Variants of an antibody Fv modelled against 5-hydroxyisourate hydrolase

The starting design was an antibody Fv that sat against bacterial 5-hydroxyisourate hydrolase through all three heavy CDRs, together with light CDR-L1 and CDR-L3. Every structure and binding outcome described here was computed, and none was measured.

Target sequence: MISTHILDTTKGVAAKGVAVTLEKQEGASWTKIGSDKTNADGRIVFDCPKVAGVYRLTFMVEDYFKGEEHFFMNTPIIFNIKNTERKYHVPMLLNPYGYSTYRGT

Starting design: VH: EVQLVQSGAEVKKPGASVKVSCKASGYDDDMNLIHWVRQAPGQGLEWIGPILLQNGYTTYRRKFQGRVTMTADTSTSTVYMELSSLRSEDTAVYYCARFNFTQSTLAYWGQGTLVTVSS VL: DVQVTQSPSSLSASVGDRVTITCRSSQSATDSDGNILLSWYLHKPGKAPQLLIYEGSNRASGVPDRFSGSGSGTDFTLTISSLQPEDFATYYCQQIYNETITFGQGTKVEIK

Co-folded model of the target and the binder:
Amino acid sequence: MISTHILDTTKGVAAKGVAVTLEKQEGASWTKIGSDKTNADGRIVFDCPKVAGVYRLTFMVEDYFKGEEHFFMNTPIIFNIKNTERKYHVPMLLNPYGYSTYRGT
Amino acid sequence: EVQLVQSGAEVKKPGASVKVSCKASGYDDDMNLIHWVRQAPGQGLEWIGPILLQNGYTTYRRKFQGRVTMTADTSTSTVYMELSSLRSEDTAVYYCARFNFTQSTLAYWGQGTLVTVSS
Amino acid sequence: DVQVTQSPSSLSASVGDRVTITCRSSQSATDSDGNILLSWYLHKPGKAPQLLIYEGSNRASGVPDRFSGSGSGTDFTLTISSLQPEDFATYYCQQIYNETITFGQGTKVEIK
Repeated sequence: MISTHILDTTKGVAAKGVAVTLEKQEGASWTKIGSDKTNADGRIVFDCPKVAGVYRLTFMVEDYFKGEEHFFMNTPIIFNIKNTERKYHVPMLLNPYGYSTYRGT
Repeated sequence: EVQLVQSGAEVKKPGASVKVSCKASGYDDDMNLIHWVRQAPGQGLEWIGPILLQNGYTTYRRKFQGRVTMTADTSTSTVYMELSSLRSEDTAVYYCARFNFTQSTLAYWGQGTLVTVSS
Repeated sequence: DVQVTQSPSSLSASVGDRVTITCRSSQSATDSDGNILLSWYLHKPGKAPQLLIYEGSNRASGVPDRFSGSGSGTDFTLTISSLQPEDFATYYCQQIYNETITFGQGTKVEIK
């Protein structure tokens, strides 16, 4: 199970309605596992296979900013899963000119 | 419940530094954004800036840029605010407060730390 | 920089009085998505500030019904419908704008 949580630090709100796509690397290509939008709390939980490998979350931040001045286009975050028996949480602090992400608990 | 417990009162001379701690306890969210706010005698509340406990992300109010440093220790769930080159006008009660992103408010406050800067 | 001004700066009132405090900002506290980023706090000497109202009009948990908030854009109001002895305190509005938190200068409510 892979989850994310997006907070907009410029406005001080949860980032609702951000589209996020989860993919798994298979050879030279990426296979889509799921796509969803953050809820009112800024959260998504992806139901994904218990398979080790390289995964990519792509945060569709361009649409979230809706023509506000911003620097980043859609933002991919690539990470490696070795232990398939734990949950993984990848939160993001987001503003128009920066982001911070890490493996959460 | 979220609780914020701050370090005790401090007396400092002009030109010194002070480091105030704020320990967070209770059930935590995955992202704990803690703001520092002060109140000088006879004055209103003044915002200093936030720190994210989990990774040390900070943004300082421009007035304090260059004099304030915030750090975090995830192993003790503690954030710190250090203010350098102290002046008499830095005498204040310093609060830490946890930000609530659902309400966009400072919902939980520490008890405050009195810092006195005098010759 | 955002300027946030409360009116009045102080007032004297009796238990049972209706009290109205206004908050005016140089920048709209209602963003383009309709979020209202203005809140009200109560502060007594020797105690930490206490949240009263969030998002302009919502009472925080445990806040009595006599407290109400209203307004939008740049103009907001806190009303205490019937002042109680525990309500003598200083009240602050607070706005978020561009990652910055700004407090009003405060309104001291004193016993008459």

Residues are numbered sequentially along each chain, not by an antibody scheme. In CDR-H1, heavy Asp30 hydrogen-bonded to target His5 and His89, formed a salt bridge with target Arg43 and used its backbone to bond to target Tyr102. Heavy Met31 lay against target Leu7, Pro91 and Leu93. In CDR-H2, heavy Leu52 and Tyr57 met target Leu93, while heavy Gln54 and Asn55 rested on target Tyr102. CDR-H3 covered target Gly12 and Val13, and the light chain ran along target Thr9 to Lys11. Each variant was compared with its parent sequence, the best design at that point.

1. Introducing heavy L52V gave a decline in predicted binding. Heavy Leu52 had touched target Leu93, and valine kept the hydrophobic character with one carbon less. The shorter reach may have loosened that contact in this parent, but the variant could not be placed reliably enough to tell.

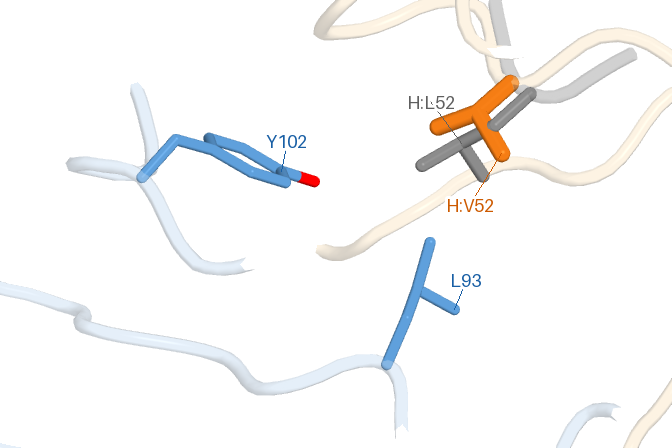
Heavy L52V near target Leu93 and Tyr102, with the old side chain in gray, the new one in orange and target residues in blue. The close-ups each come from a single predicted structure, whose polar contacts are dashed; the text counts only contacts that most of the models share.

2. With heavy F101N, the design likely ranked below the parent sequence as a binder. This CDR-H3 ring had covered target Leu7, Gly12 and Val13. No dependable pose emerged with asparagine, whose small polar amide was probably a poor substitute on that largely nonpolar surface.

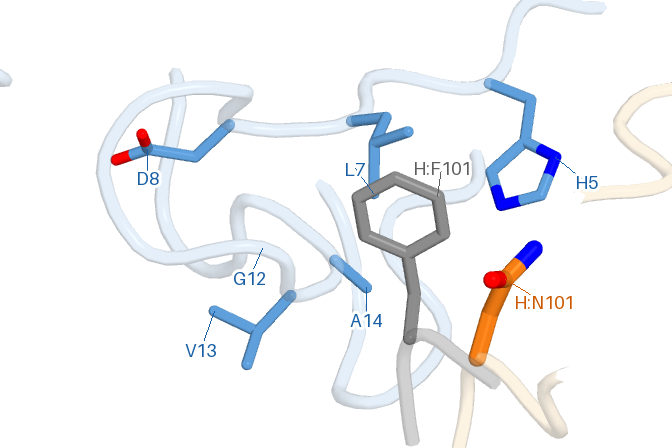
Heavy F101N with target His5, Leu7, Gly12, Val13 and Ala14.

3. Heavy S104R was predicted to make the Fv bind the target worse. The serine, in CDR-H3, had hydrogen-bonded to the backbone of target Gly12. The variant's placement was uncertain, but a long, charged arginine may have been hard to accommodate so close to the target's main chain.

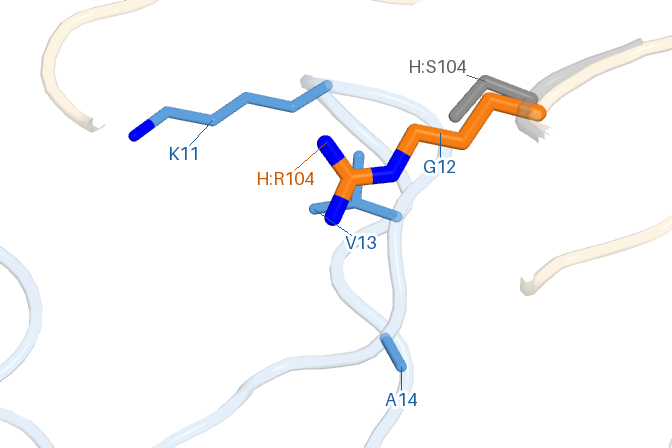
Heavy S104R laid onto the parent pose, beside target Lys11, Gly12, Val13 and Ala14.

4. The heavy D30R variant was a weaker predicted binder than the parent sequence. The mutation reversed the charge of a side chain that had paired with target Arg43 and bonded to target His5 and His89. Repulsion and added bulk were plausible causes, although no well-defined complex was obtained.

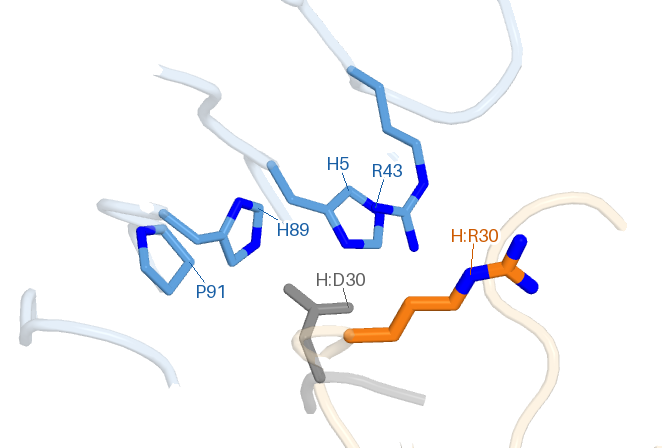
Heavy D30R among target His5, Arg43, His89 and Pro91.

5. Introducing heavy S104G lowered predicted binding and left the pose unresolved. Glycine removed the side chain from the residue that had bonded to target Gly12, and it may also have made CDR-H3 more flexible. Taken with the arginine result, this suggested that both too much side chain and too little carried a cost.

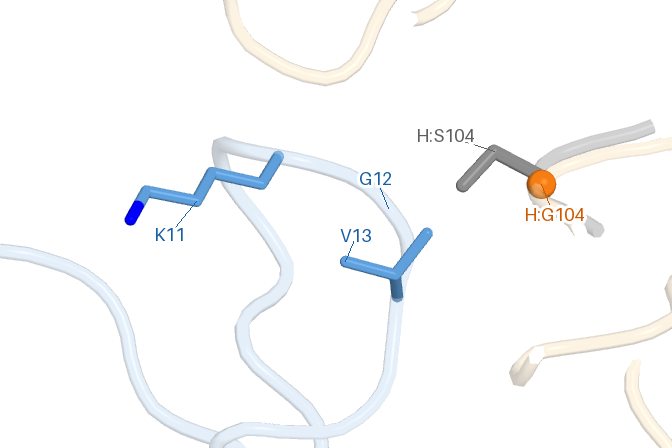
Heavy S104G beside target Lys11, Gly12 and Val13.

6. With heavy S104T, the design likely ranked alongside the parent sequence as a binder. The hydrogen bond to target Gly12 gave way to contact with target Val13. Heavy Tyr57 and Phe101 gained contacts, while heavy Asp30 and Met31 lost some. Threonine, a close relative of serine, appeared to fit through a roughly even exchange, and the mutation was not carried forward.

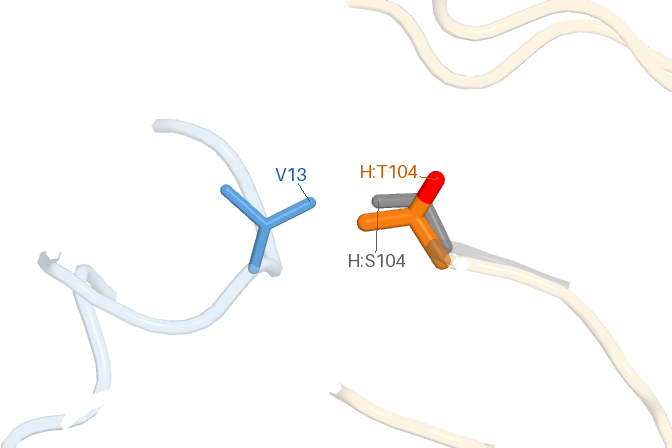
Heavy S104T beside target Val13, with the parent laid onto the new pose.

7. Heavy F101W made the Fv bind worse in the prediction. Tryptophan preserved the aromatic character of the residue facing target Leu7, Gly12 and Val13, yet yielded no trustworthy pose. The larger ring system may not have fitted, implying that shape mattered here as well as hydrophobicity.

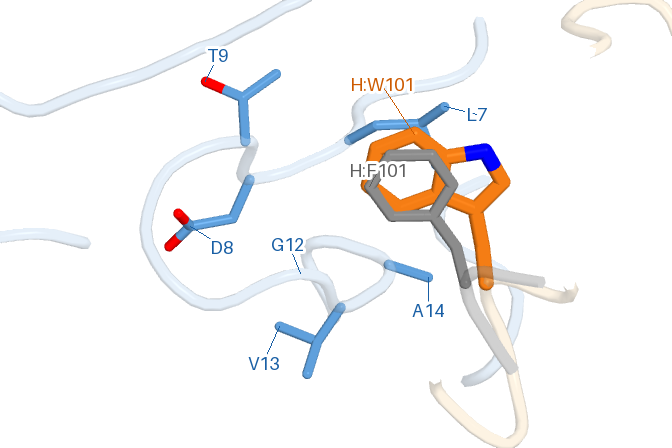
Heavy F101W with target Leu7, Asp8, Thr9, Gly12, Val13 and Ala14.

8. The heavy M31F variant was computed to be a weaker binder than the parent sequence. Methionine had lain across the strand residues Leu7 and Leu93 of the target and the nearby Pro91. Its flexible chain could presumably follow that surface better than a rigid ring, though the phenylalanine's contacts could not be established.

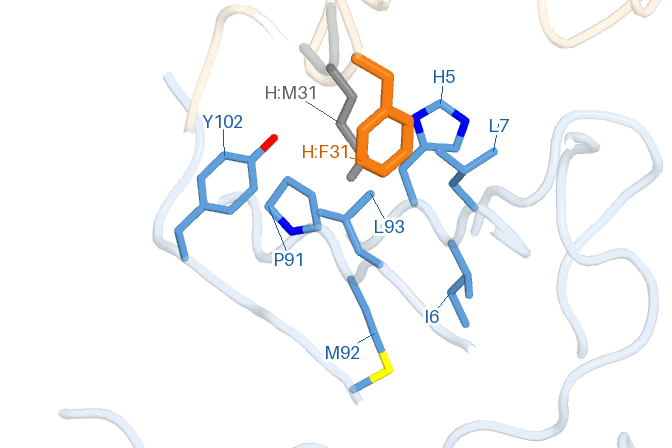
Heavy M31F with target His5, Leu7, Pro91, Met92, Leu93 and Tyr102.

9. Introducing light E99G gave a large improvement in predicted binding. In CDR-L3, the glutamate had leaned against target Thr9 and Thr10, with a backbone-to-backbone hydrogen bond to the latter. Glycine kept that bond and added one to the backbone of target Lys11. Its small size and conformational freedom probably let the two main chains align more closely. Heavy Leu33, Tyr57 and Phe99 gained contacts with target Leu7, Thr9 and Val13, respectively, although heavy Asp30 lost its hydrogen bonds to the target histidines. This variant became the parent sequence.

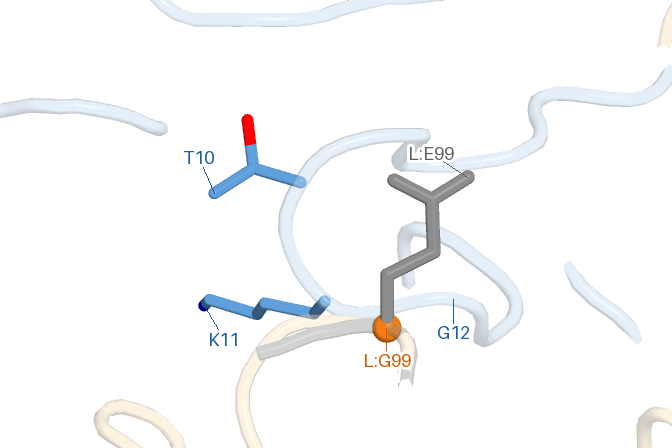
Light E99G beside target Thr10, Lys11 and Gly12, with the parent laid onto the new pose.

10. With heavy D30I, the design likely ranked far below the new parent as a binder. In that parent, the aspartate touched target His89 and Gly104 and made hydrogen bonds with target Tyr102 and the backbone of target Thr105. Isoleucine, whose side chain cannot form such bonds, gave no reliable pose. Both replacements at this position pointed to a preference for a short, acidic residue.

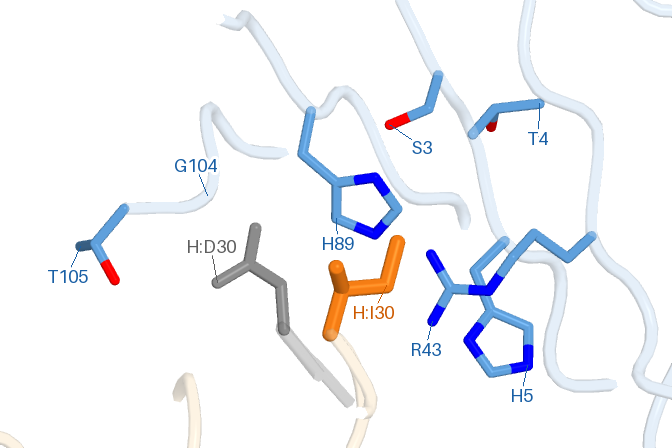
Heavy D30I laid onto the parent pose, near target His5, Arg43, His89, Gly104 and Thr105.

11. Heavy F99N was predicted to make the Fv bind far worse. The phenylalanine, at the start of CDR-H3, had rested against target Val13, and the variant's binding mode was undetermined. That contact alone hardly explained so large a decline, so the ring may also have supported the shape of the loop.

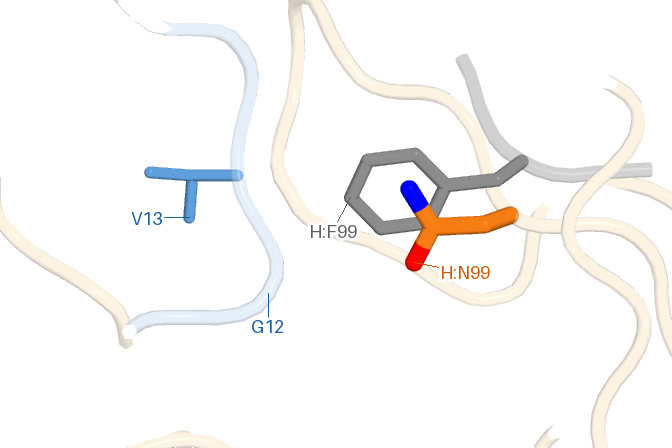
Heavy F99N beside target Gly12 and Val13.

12. The heavy Y57D variant was a much weaker predicted binder than the parent sequence. Tyrosine had spanned target Thr9 and Leu93, whereas aspartate hydrogen-bonded to target Ser100 in a shifted pose. Heavy Met31 moved from target His5 to Pro91 and Met92, and heavy Leu33 and Phe99 lost target Leu7 and Val13, respectively. The new bond, and another from heavy Asp30 to target His5, apparently could not make up for the lost nonpolar contact.

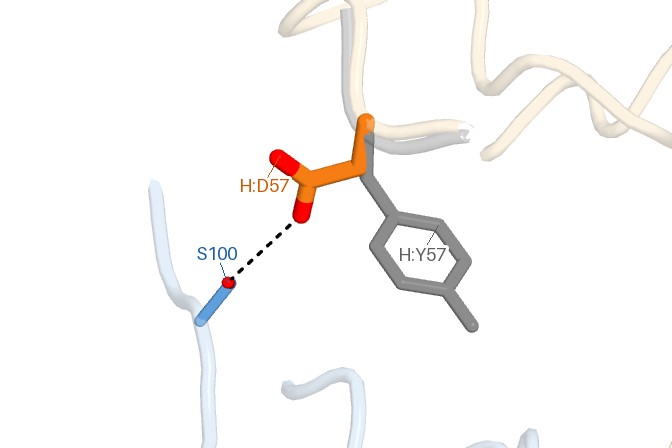
Heavy Y57D beside target Ser100, with the parent laid onto the new pose.

13. Introducing heavy N55A improved predicted binding. In the parent, this CDR-H2 asparagine only grazed target Leu93 and Tyr102. Alanine settled against target Tyr102, and heavy Tyr57 gained contact with target Leu7. A methyl group probably suited this aromatic and aliphatic surface better than an amide with no hydrogen bond to the target. The mutation was carried forward with light E99G.

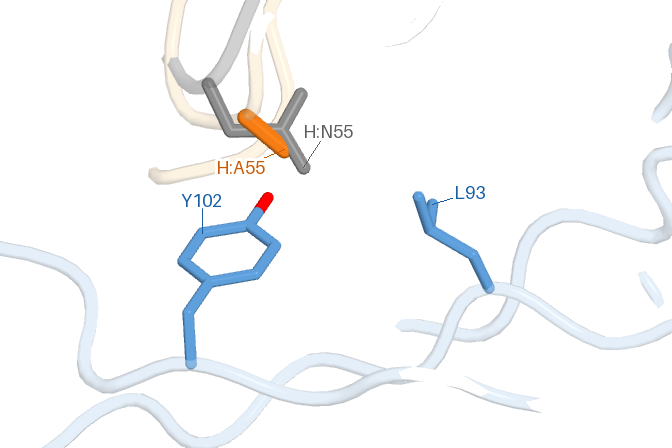
Heavy N55A beside target Leu93 and Tyr102.

14. With heavy L52V, now added to light E99G and heavy N55A, the design likely ranked above the parent sequence as a binder. Leucine had pressed against target Leu93, while valine only skimmed target Leu7, Leu93 and Tyr102. Heavy Met31 gained contact with target Leu93, and heavy Tyr57 lost target Leu7. The same mutation had been unfavorable in variant 1, so the intervening changes may have reseated the loops such that a smaller residue left useful room. Valine was retained in the parent sequence.

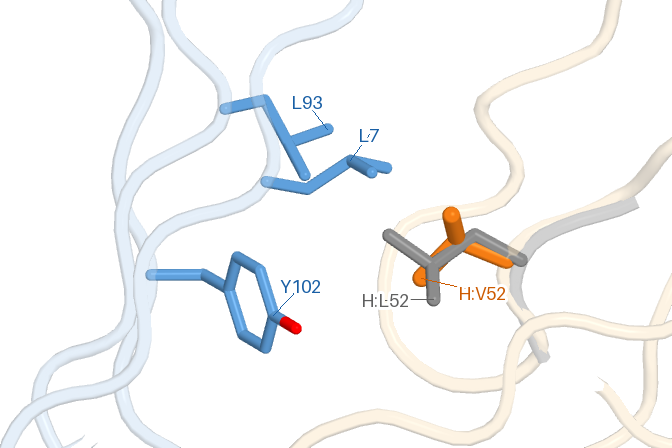
Heavy L52V with target Leu7, Leu93 and Tyr102.

15. Heavy L33W made the Fv bind worse in the model. The CDR-H1 leucine had contacted target Leu7, and tryptophan extended this to target Gly12 and Val13. Heavy Met31 and Phe101 also gained contacts. However, heavy Asp30 lost its hydrogen bonds to target His5 and Tyr102 while gaining one to target His89, and heavy Asp29 parted from target Thr105. The bulky ring may have enlarged its own footprint at the expense of the rest of its loop.

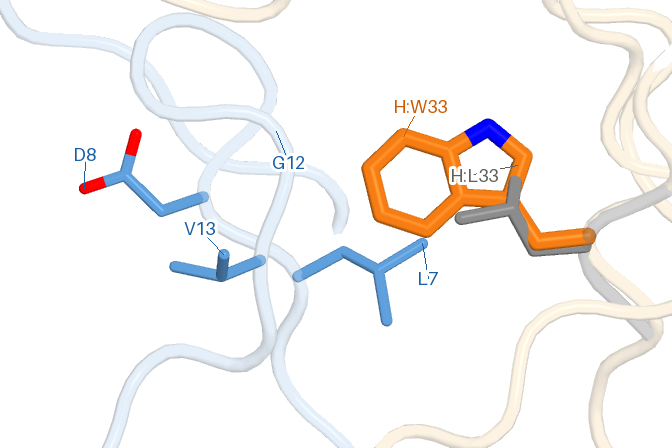
Heavy L33W with target Leu7, Asp8, Gly12 and Val13.

16. The heavy F101K variant was predicted to be a far weaker binder than the parent sequence. By this stage the phenylalanine lay against target His5, Ala14 and Asp41. Lysine kept only the contact with target Asp41 and formed no salt bridge there, despite the opposite charge. Heavy Asp28 also lost its salt bridge to target Arg43, and heavy Asp29 its contact with target Thr105. As with asparagine and tryptophan, the likely problem was the loss of a well-fitting phenyl ring.

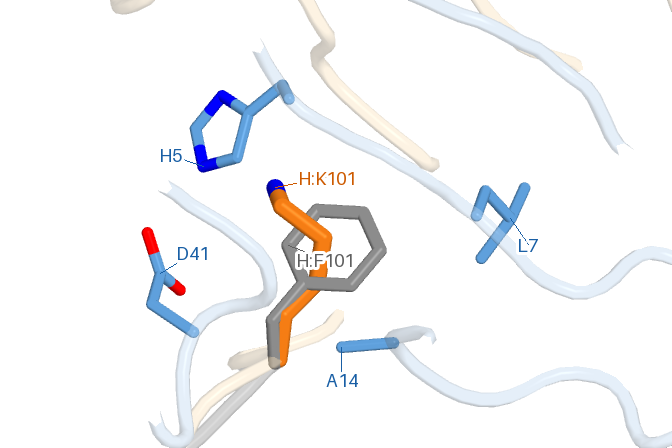
Heavy F101K with target His5, Leu7, Ala14 and Asp41.

17. Introducing light N35G produced no appreciable shift in predicted binding. The CDR-L1 asparagine had only brushed target Lys16, and glycine made no consistent contact. Light Asp33 lost its salt bridge to target Lys11 without evident cost, suggesting that this edge of the interface contributed little. The mutation was not kept.

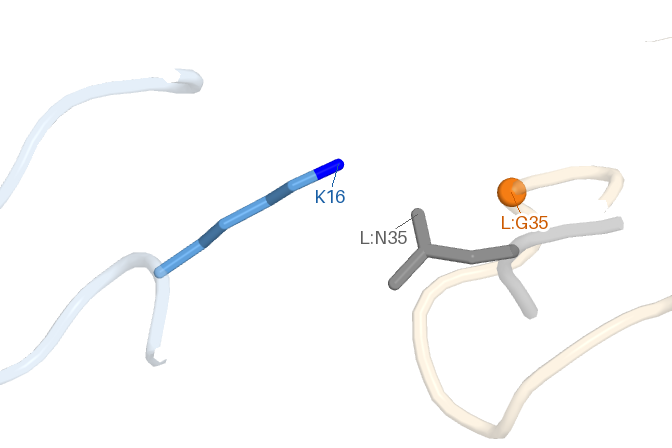
Light N35G near target Lys16.

The best design overall was variant 14, which carried heavy L52V/N55A and light E99G. It was predicted to bind far better than the starting design, and its interface was modelled with confidence.

Final design: VH: EVQLVQSGAEVKKPGASVKVSCKASGYDDDMNLIHWVRQAPGQGLEWIGPIVLQAGYTTYRRKFQGRVTMTADTSTSTVYMELSSLRSEDTAVYYCARFNFTQSTLAYWGQGTLVTVSS VL: DVQVTQSPSSLSASVGDRVTITCRSSQSATDSDGNILLSWYLHKPGKAPQLLIYEGSNRASGVPDRFSGSGSGTDFTLTISSLQPEDFATYYCQQIYNGTITFGQGTKVEIK

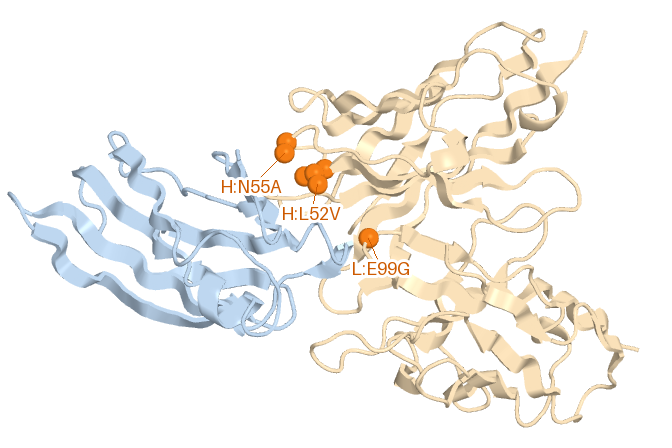
The whole final complex, with the target in pale blue, the binder in pale orange and the side chains that differ from the start as orange spheres.

The predictions favored an acidic CDR-H1 facing the target's polar patch of His5, Arg43 and His89. Heavy Asp30 engaged these residues, and heavy Asp28 shared the pairing with target Arg43. The neighboring nonpolar surface, around target Leu7 and Leu93, was best served by moderately sized aliphatic residues at heavy Met31 and Leu33. Aromatic rings were preferred at heavy Tyr57, against target Thr9 and Leu93; at heavy Phe99, against target Val13; and at heavy Phe101, against target His5, Ala14 and Asp41.

Elsewhere the predictions favored small residues: glycine at light 99 for backbone pairing with target Thr10 and Lys11, alanine at heavy 55 against target Tyr102, and serine or threonine at heavy 104. Valine at heavy 52 helped only in the parent carrying the other retained mutations. The predictions argued against basic or hydrophobic replacements for heavy Asp30, polar or charged replacements for the aromatic rings, arginine or glycine at heavy 104, and bulkier aromatic side chains at heavy 31, 33 and 101, even one that touched more of the target.